# Minibinder variants against a clostridial IrrE N-terminal-like domain-containing protein

The target is an IrrE N-terminal-like domain-containing protein from Clostridium, possibly just one domain of it.

Target sequence: MTTYEMLLDEAYQLGLIVKEINLRTRKGRCVGNRIAIDKKIETAHEKACILREEIAHYLKTVGDISNQDIVNNRKQENIARSEVIRNCCNPDMIIDAVKNNLFHKYDIVDYLNITEELFDEAVEYYSRKVPQYTKDSITLYFNNQLYIFKEYIDYKN

Starting design, a 74-residue minibinder: GVKIEELPPELREYLELAAEYTKMFLDAGKNVLVPPGNGDVEIQVEAFKELLKDYNVEVRQDGGFIEIILKPSN

Predicted starting complex, target first:
Amino acid sequence: MTTYEMLLDEAYQLGLIVKEINLRTRKGRCVGNRIAIDKKIETAHEKACILREEIAHYLKTVGDISNQDIVNNRKQENIARSEVIRNCCNPDMIIDAVKNNLFHKYDIVDYLNITEELFDEAVEYYSRKVPQYTKDSITLYFNNQLYIFKEYIDYKN
Amino acid sequence: GVKIEELPPELREYLELAAEYTKMFLDAGKNVLVPPGNGDVEIQVEAFKELLKDYNVEVRQDGGFIEIILKPSN
């Protein structure tokens, strides 16, 4: 059973309706209890990432005791949280957001289609694994928060 | 000037640590662009000027970043 298939079953147990449809500008969307996943996504790994985040978004909006039961049930799905973090919010993805002039947390999470909770978990995770990451003259520091620096040299005298 | 200790705690933490990272770039002879934290950008520019007062730098807002530029000596 793939991670995506496990998440589809979790969504079904929550009363969510998941459809793979053609989405023009997004890879996933959640409206009420309906989740749409872009059918053009090529891998089950990426679909699982998108579905995971849409489920998390739904749970955040309903905000009740059943959210704790859902967290406990996810431990039974054999899904390592670190794998979700690496697939959904890694330093290269953050660099890509910065290259698109997205520097604030809410813009980055919207661009990556993830929750703020997952973003905060990623910052903590990378603070231990890759606390400093530099690519394309952009430096990321993962230290309780994300710190972003774009460097350049001014040759005017 | 701006009283950094009177800023919201989350913004103060951001600016203080961002300034320490900025000093590493400045010590290496590099100019940097730093995204502002949440809040008034002009206040944050003034906060960076205070936090970096021992460096010969110009601090200004540029396009959604706070620009920190080493001034030429003399």

The site centres on target strands carrying T139, Y141 and the stretch from Y147 to E151, with loop residues F103, N143 and Y152 alongside. It is rich in aromatic side chains. The binder's first helix lays Y14, L17, Y21 and F25 across the patch formed by target Y141, Y147 and F149. Binder N31 and L33 make backbone hydrogen bonds with target Y152 and K150, respectively, while binder P35 and F65 meet target F103. All structures and binding outcomes here are computed, not measured.

Variant 1. E13I, in the binder's first helix, leaves predicted affinity about the same. The glutamate only grazes target Q145 and Y147, and the hydrophobic isoleucine does no more. A salt bridge between binder K30 and target E151 also disappears, at no evident cost. E13 stays.

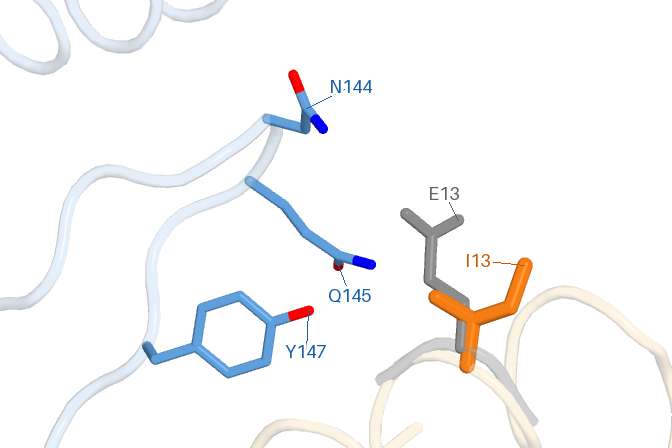
Close-up of E13I, with the old side chain in gray, the new one in orange and target N144, Q145 and Y147 in blue. These views use one predicted model apiece and draw its polar contacts as dashes; some don't hold up in repeat predictions, and the text doesn't count them.

Variant 2. E13Q is expected to have little effect on affinity. Glutamine keeps roughly the shape of glutamate without its charge, and retains only a faint contact with target Y147. The negative charge seems to matter little here, and the edit is set aside.

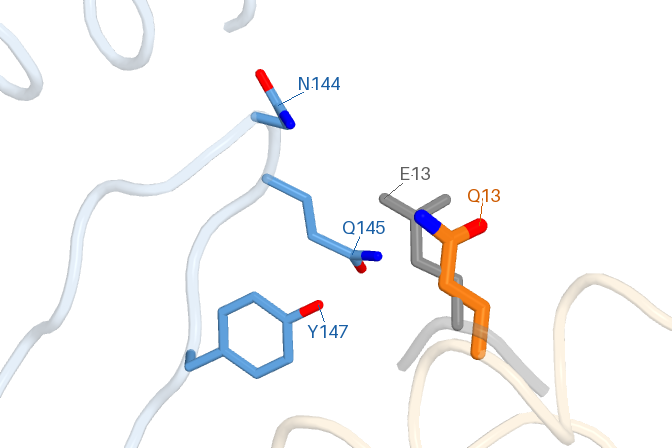
E13Q beside target N144, Q145 and Y147.

Variant 3. With N38R, in a binder loop, predicted binding is essentially unchanged. Neither asparagine nor the longer, positively charged arginine holds a lasting contact with the target, which probably explains the indifference. N38 stays.

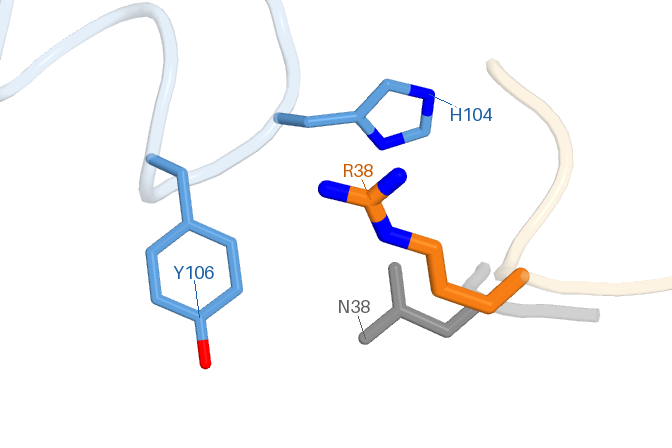
N38R shown with target H104 and Y106.

Variant 4. E13R is predicted neither to boost nor to diminish binding appreciably. Arginine just brushes target Y147, and the salt bridge from binder K30 to target E151 is again lost. Acidic, neutral, hydrophobic and basic residues all fare alike at position 13, suggesting that it lies at the fringe of the interface. The starting design remains the best so far.

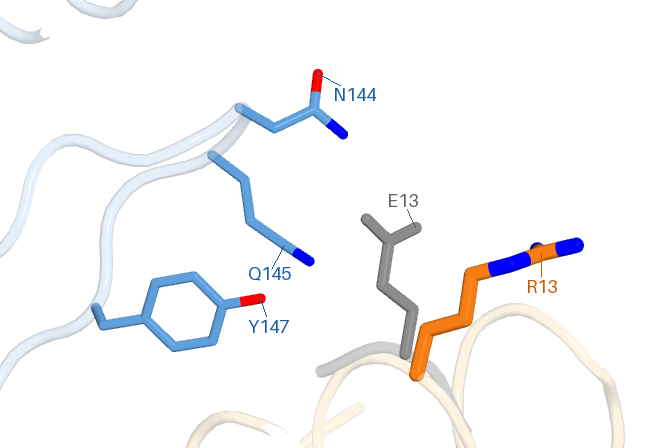
E13R with target N144, Q145 and Y147.

Variant 5. F65W, in the binder's third strand, is predicted to boost binding greatly. Phenylalanine rests against target F103 and K150; tryptophan keeps both and also reaches target V98 and I148. The larger indole ring probably fills a hydrophobic space that the phenyl ring only partly covers, shielding more nonpolar surface from water. W65 is carried forward.

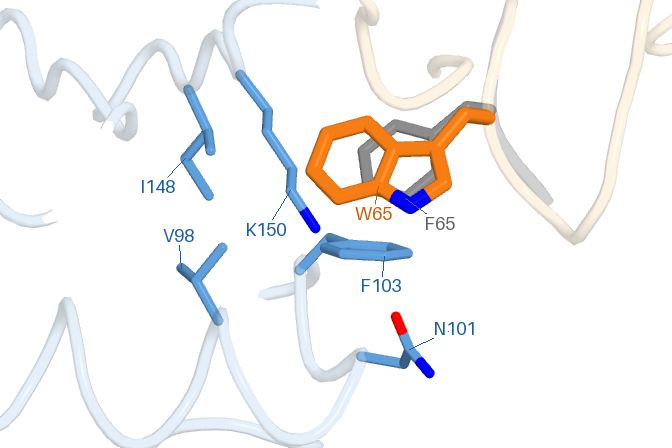
F65W among target V98, N101, F103, I148 and K150.

Variant 6. Predicted affinity is higher with L17T, in the first helix. Leucine and threonine both lie against target Y147, so the contacts do not explain the gain. One possibility is that this position is partly exposed to water and suits a side chain with some polar character. The best design so far now carries T17 and W65.

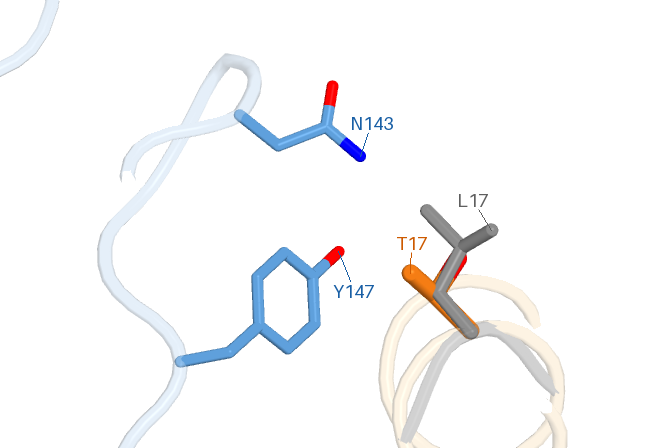
L17T beside target N143 and Y147.

Variant 7. T17K gives about the same predicted affinity as the best design so far. Lysine preserves the contact with target Y147, plausibly by laying its hydrocarbon stem on the ring while its charged tip stays in water. That would fit a partly exposed position with no strict size requirement. T17 is retained.

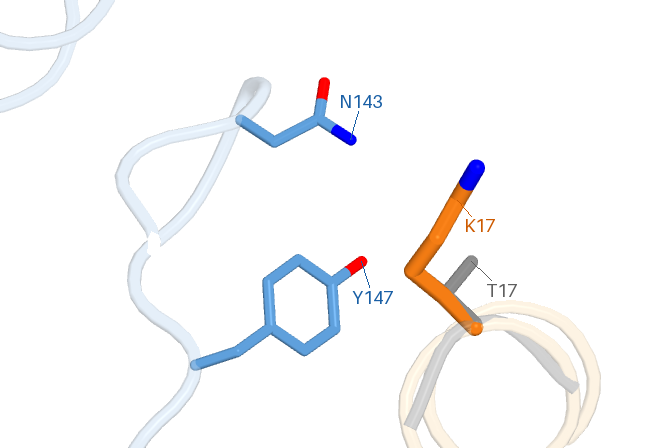
T17K with target N143 and Y147.

Variant 8. A18G, in the first helix, makes little difference to predicted binding. Alanine only skims target Y147 and F149, as does glycine, so the methyl group appears to contribute little. Binder W65 loses its contact with target V98 without a clear penalty, hinting that this contact alone does not account for the tryptophan's benefit. A18 stays.

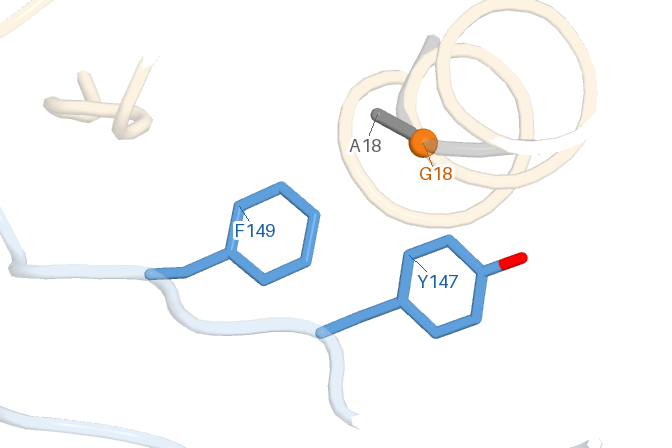
A18G near target Y147 and F149.

Variant 9. Y21M, in the first helix, is expected to leave affinity roughly where it is. Tyrosine nestles against target Y141, Y147 and F149 and hydrogen-bonds to N143, whereas methionine keeps only Y141 and F149. Nearby, binder T17 gains contact with target Y141, and binder A18 with target F149. Binder F25, W65 and I69 lose contact with target Y141, V98 and Y152, respectively. The new packing may offset the losses, but Y21 is kept.

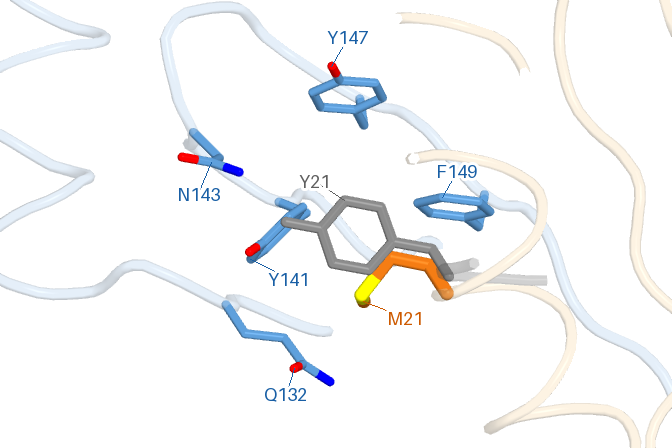
Y21M with target Q132, Y141, N143, Y147 and F149.

Variant 10. E67L, in the third strand, is expected to enhance affinity. Both glutamate and leucine sit against target Y152, so the likely difference lies in the chemistry of that contact. Leucine offers the aromatic ring a nonpolar surface and avoids the cost of partly burying a carboxylate. L67 joins T17 and W65 in the best design so far.

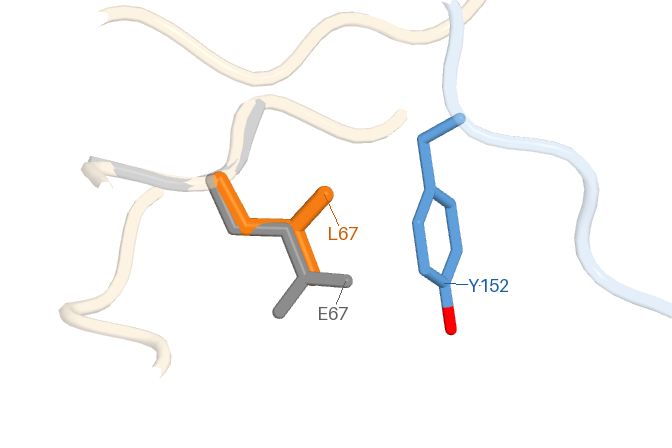
E67L beside target Y152.

Variant 11. T17K, now made in the design carrying L67, leaves predicted affinity about level. Lysine again takes over threonine's contact with target Y147. The two residues appear interchangeable in both backgrounds, and T17 stays.

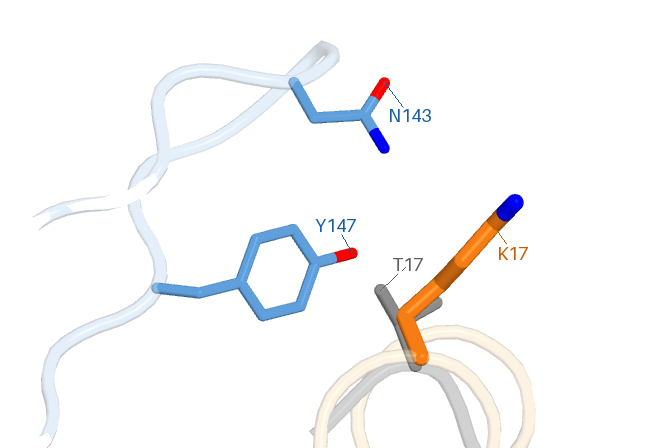
T17K shown with target N143 and Y147.

Variant 12. Predicted binding holds steady with N31A, in the loop before the first strand. Alanine keeps both the packing against target Y152 and the hydrogen bond to it. That bond joins backbone to backbone, so it does not require asparagine's side-chain amide. The edit is not carried forward.

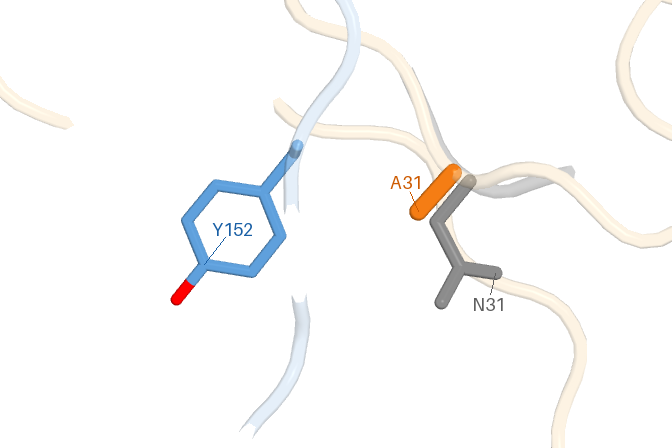
N31A next to target Y152.

Variant 13. F25Y, in the first helix, brings no clear change in predicted affinity. Phenylalanine contacts target T139, Y141 and F149. Tyrosine still leans on Y141 and F149 and forms hydrogen bonds to T139 and Y141. These bonds may only repay the cost of taking the hydroxyl groups out of water. F25 stays.

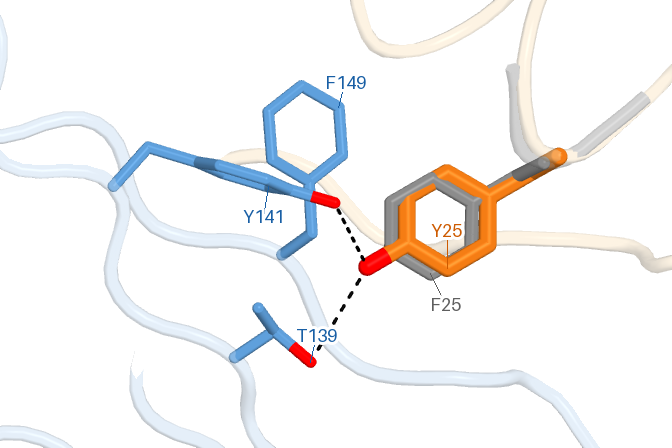
F25Y with target T139, Y141 and F149.

Variant 14. N31F is expected to leave affinity much as it is. Phenylalanine retains the backbone hydrogen bond and the contact with target Y152, but finds no new partner. An aromatic neighbour on the target evidently does not guarantee a gain from adding a ring. N31 is kept.

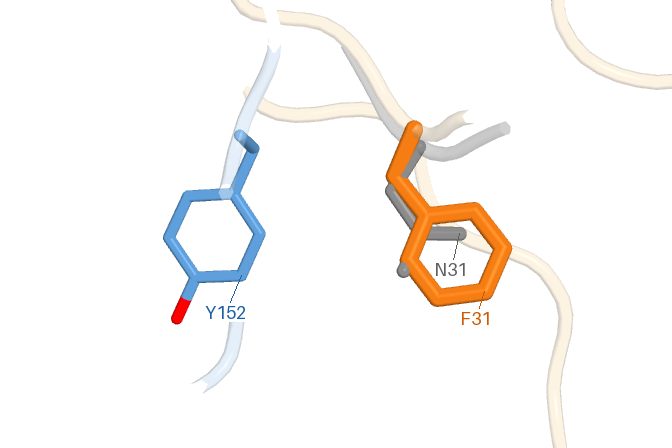
N31F beside target Y152.

Variant 15. With K30A, in the loop after the first helix, predicted affinity is about the same. In the best design so far, lysine touches target E151 without the salt bridge seen at the start, and alanine scarcely reaches it. Together with variants 1 and 4, this suggests that the charge pair contributes little. K30 stays.

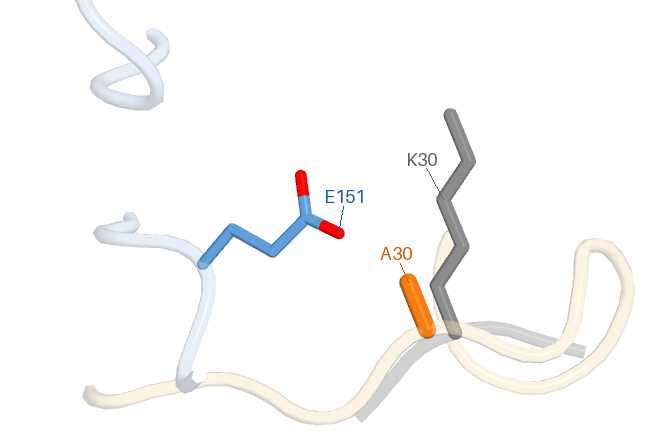
K30A near target E151.

Variant 16. F25W has little effect on predicted binding. Tryptophan keeps the contacts with target T139 and F149, extends to E151, and exchanges packing against Y141 for a hydrogen bond. Unlike at position 65, the larger ring seems to rearrange contacts without improving the fit. F25 is retained.

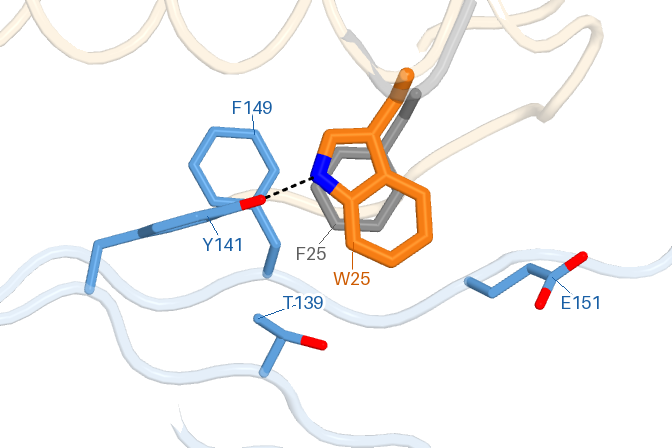
F25W among target T139, Y141, F149 and E151.

Variant 17. V34E, in the first strand, is expected neither to enhance nor to reduce affinity noticeably. Glutamate lies against target F149 as valine does, and binder A18 gains contact with target Y147. Glutamate's methylene groups may supply the packing while its charge remains solvated. V34 stays.

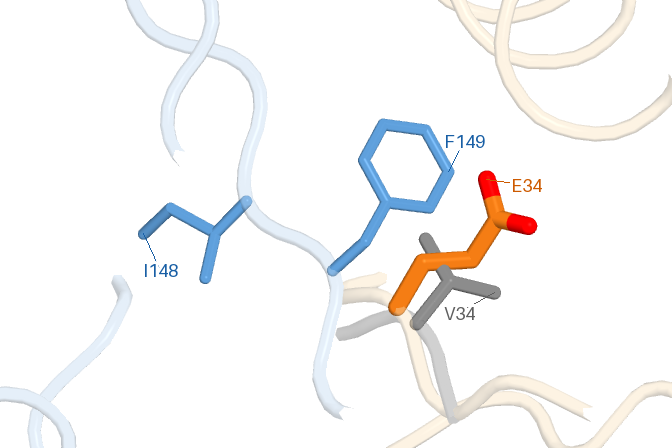
V34E with target I148 and F149.

Variant 18. Predicted affinity is essentially unchanged by N31E. The backbone hydrogen bond and packing with target Y152 persist. Small, aromatic and acidic replacements all match asparagine, which suggests that position 31 works mainly through its backbone. The edit is set aside.

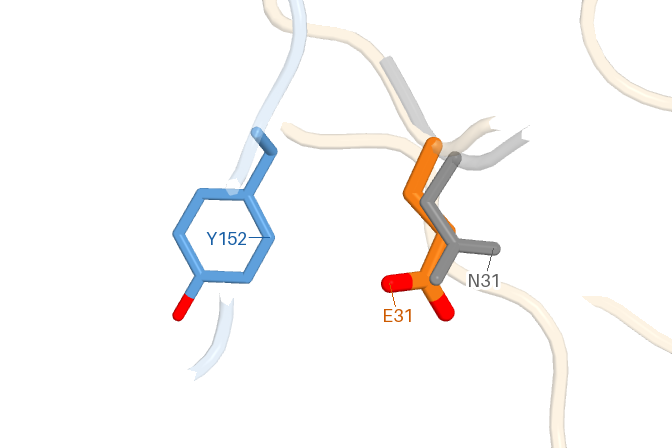
N31E beside target Y152.

Variant 19. Y21R gives predicted binding similar to that of the best design so far. Arginine stays against target Y141 and F149, loses Y147, and hydrogen-bonds to target Q132 in place of N143. Binder F25 also loses contact with target Y141. Tyrosine, methionine and arginine all cover target Y141 and F149, which may be the main job of position 21. Y21 stays.

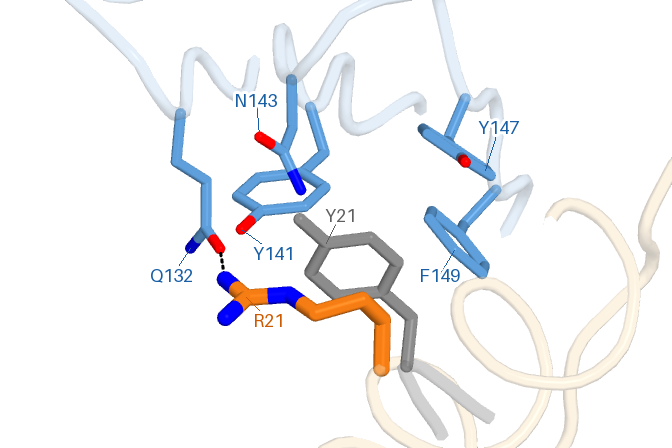
Y21R with target Q132, Y141, N143, Y147 and F149.

The best design overall carries L17T, F65W and E67L. Its predicted affinity is far higher than that of the starting design, and its interface is modelled with confidence.

Final sequence: GVKIEELPPELREYLETAAEYTKMFLDAGKNVLVPPGNGDVEIQVEAFKELLKDYNVEVRQDGGWILIILKPSN

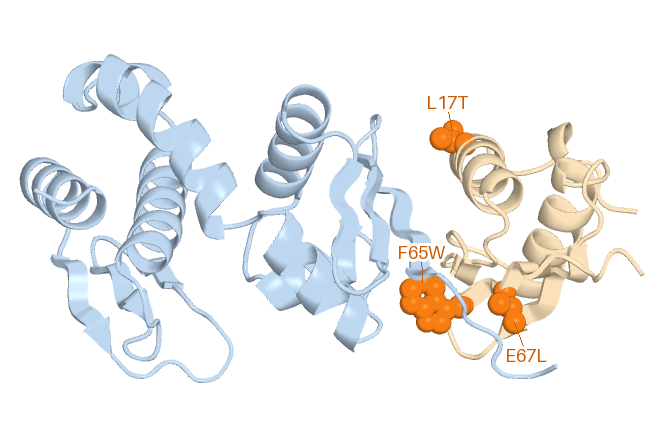
The whole final complex, with the target in pale blue, the binder in pale orange and the side chains changed by L17T, F65W and E67L as orange spheres.

The predictions favor a binder whose third strand presents nonpolar surface to the target: tryptophan at position 65 against target V98, F103, I148 and K150, and leucine at 67 against target Y152. On the first helix, they favor threonine or lysine at 17 beside target Y147, a long or aromatic side chain at 21 over target Y141 and F149, and an aromatic ring at 25. Binder positions 31 and 33 supply backbone hydrogen bonds to target Y152 and K150, with wide freedom of side chain at 31, and position 34 meets target F149 with either valine or glutamate. Binder Y14, L33, P35 and I69 also pack against the target, though no variant tests them.

The choices to avoid, by the same predictions, are the smaller phenylalanine at 65, the charged glutamate at 67 and leucine at 17. Little gain in affinity is expected from extra hydrogen bonds at 25, or from edits like those tried at the peripheral binder positions 13, 30 and 38.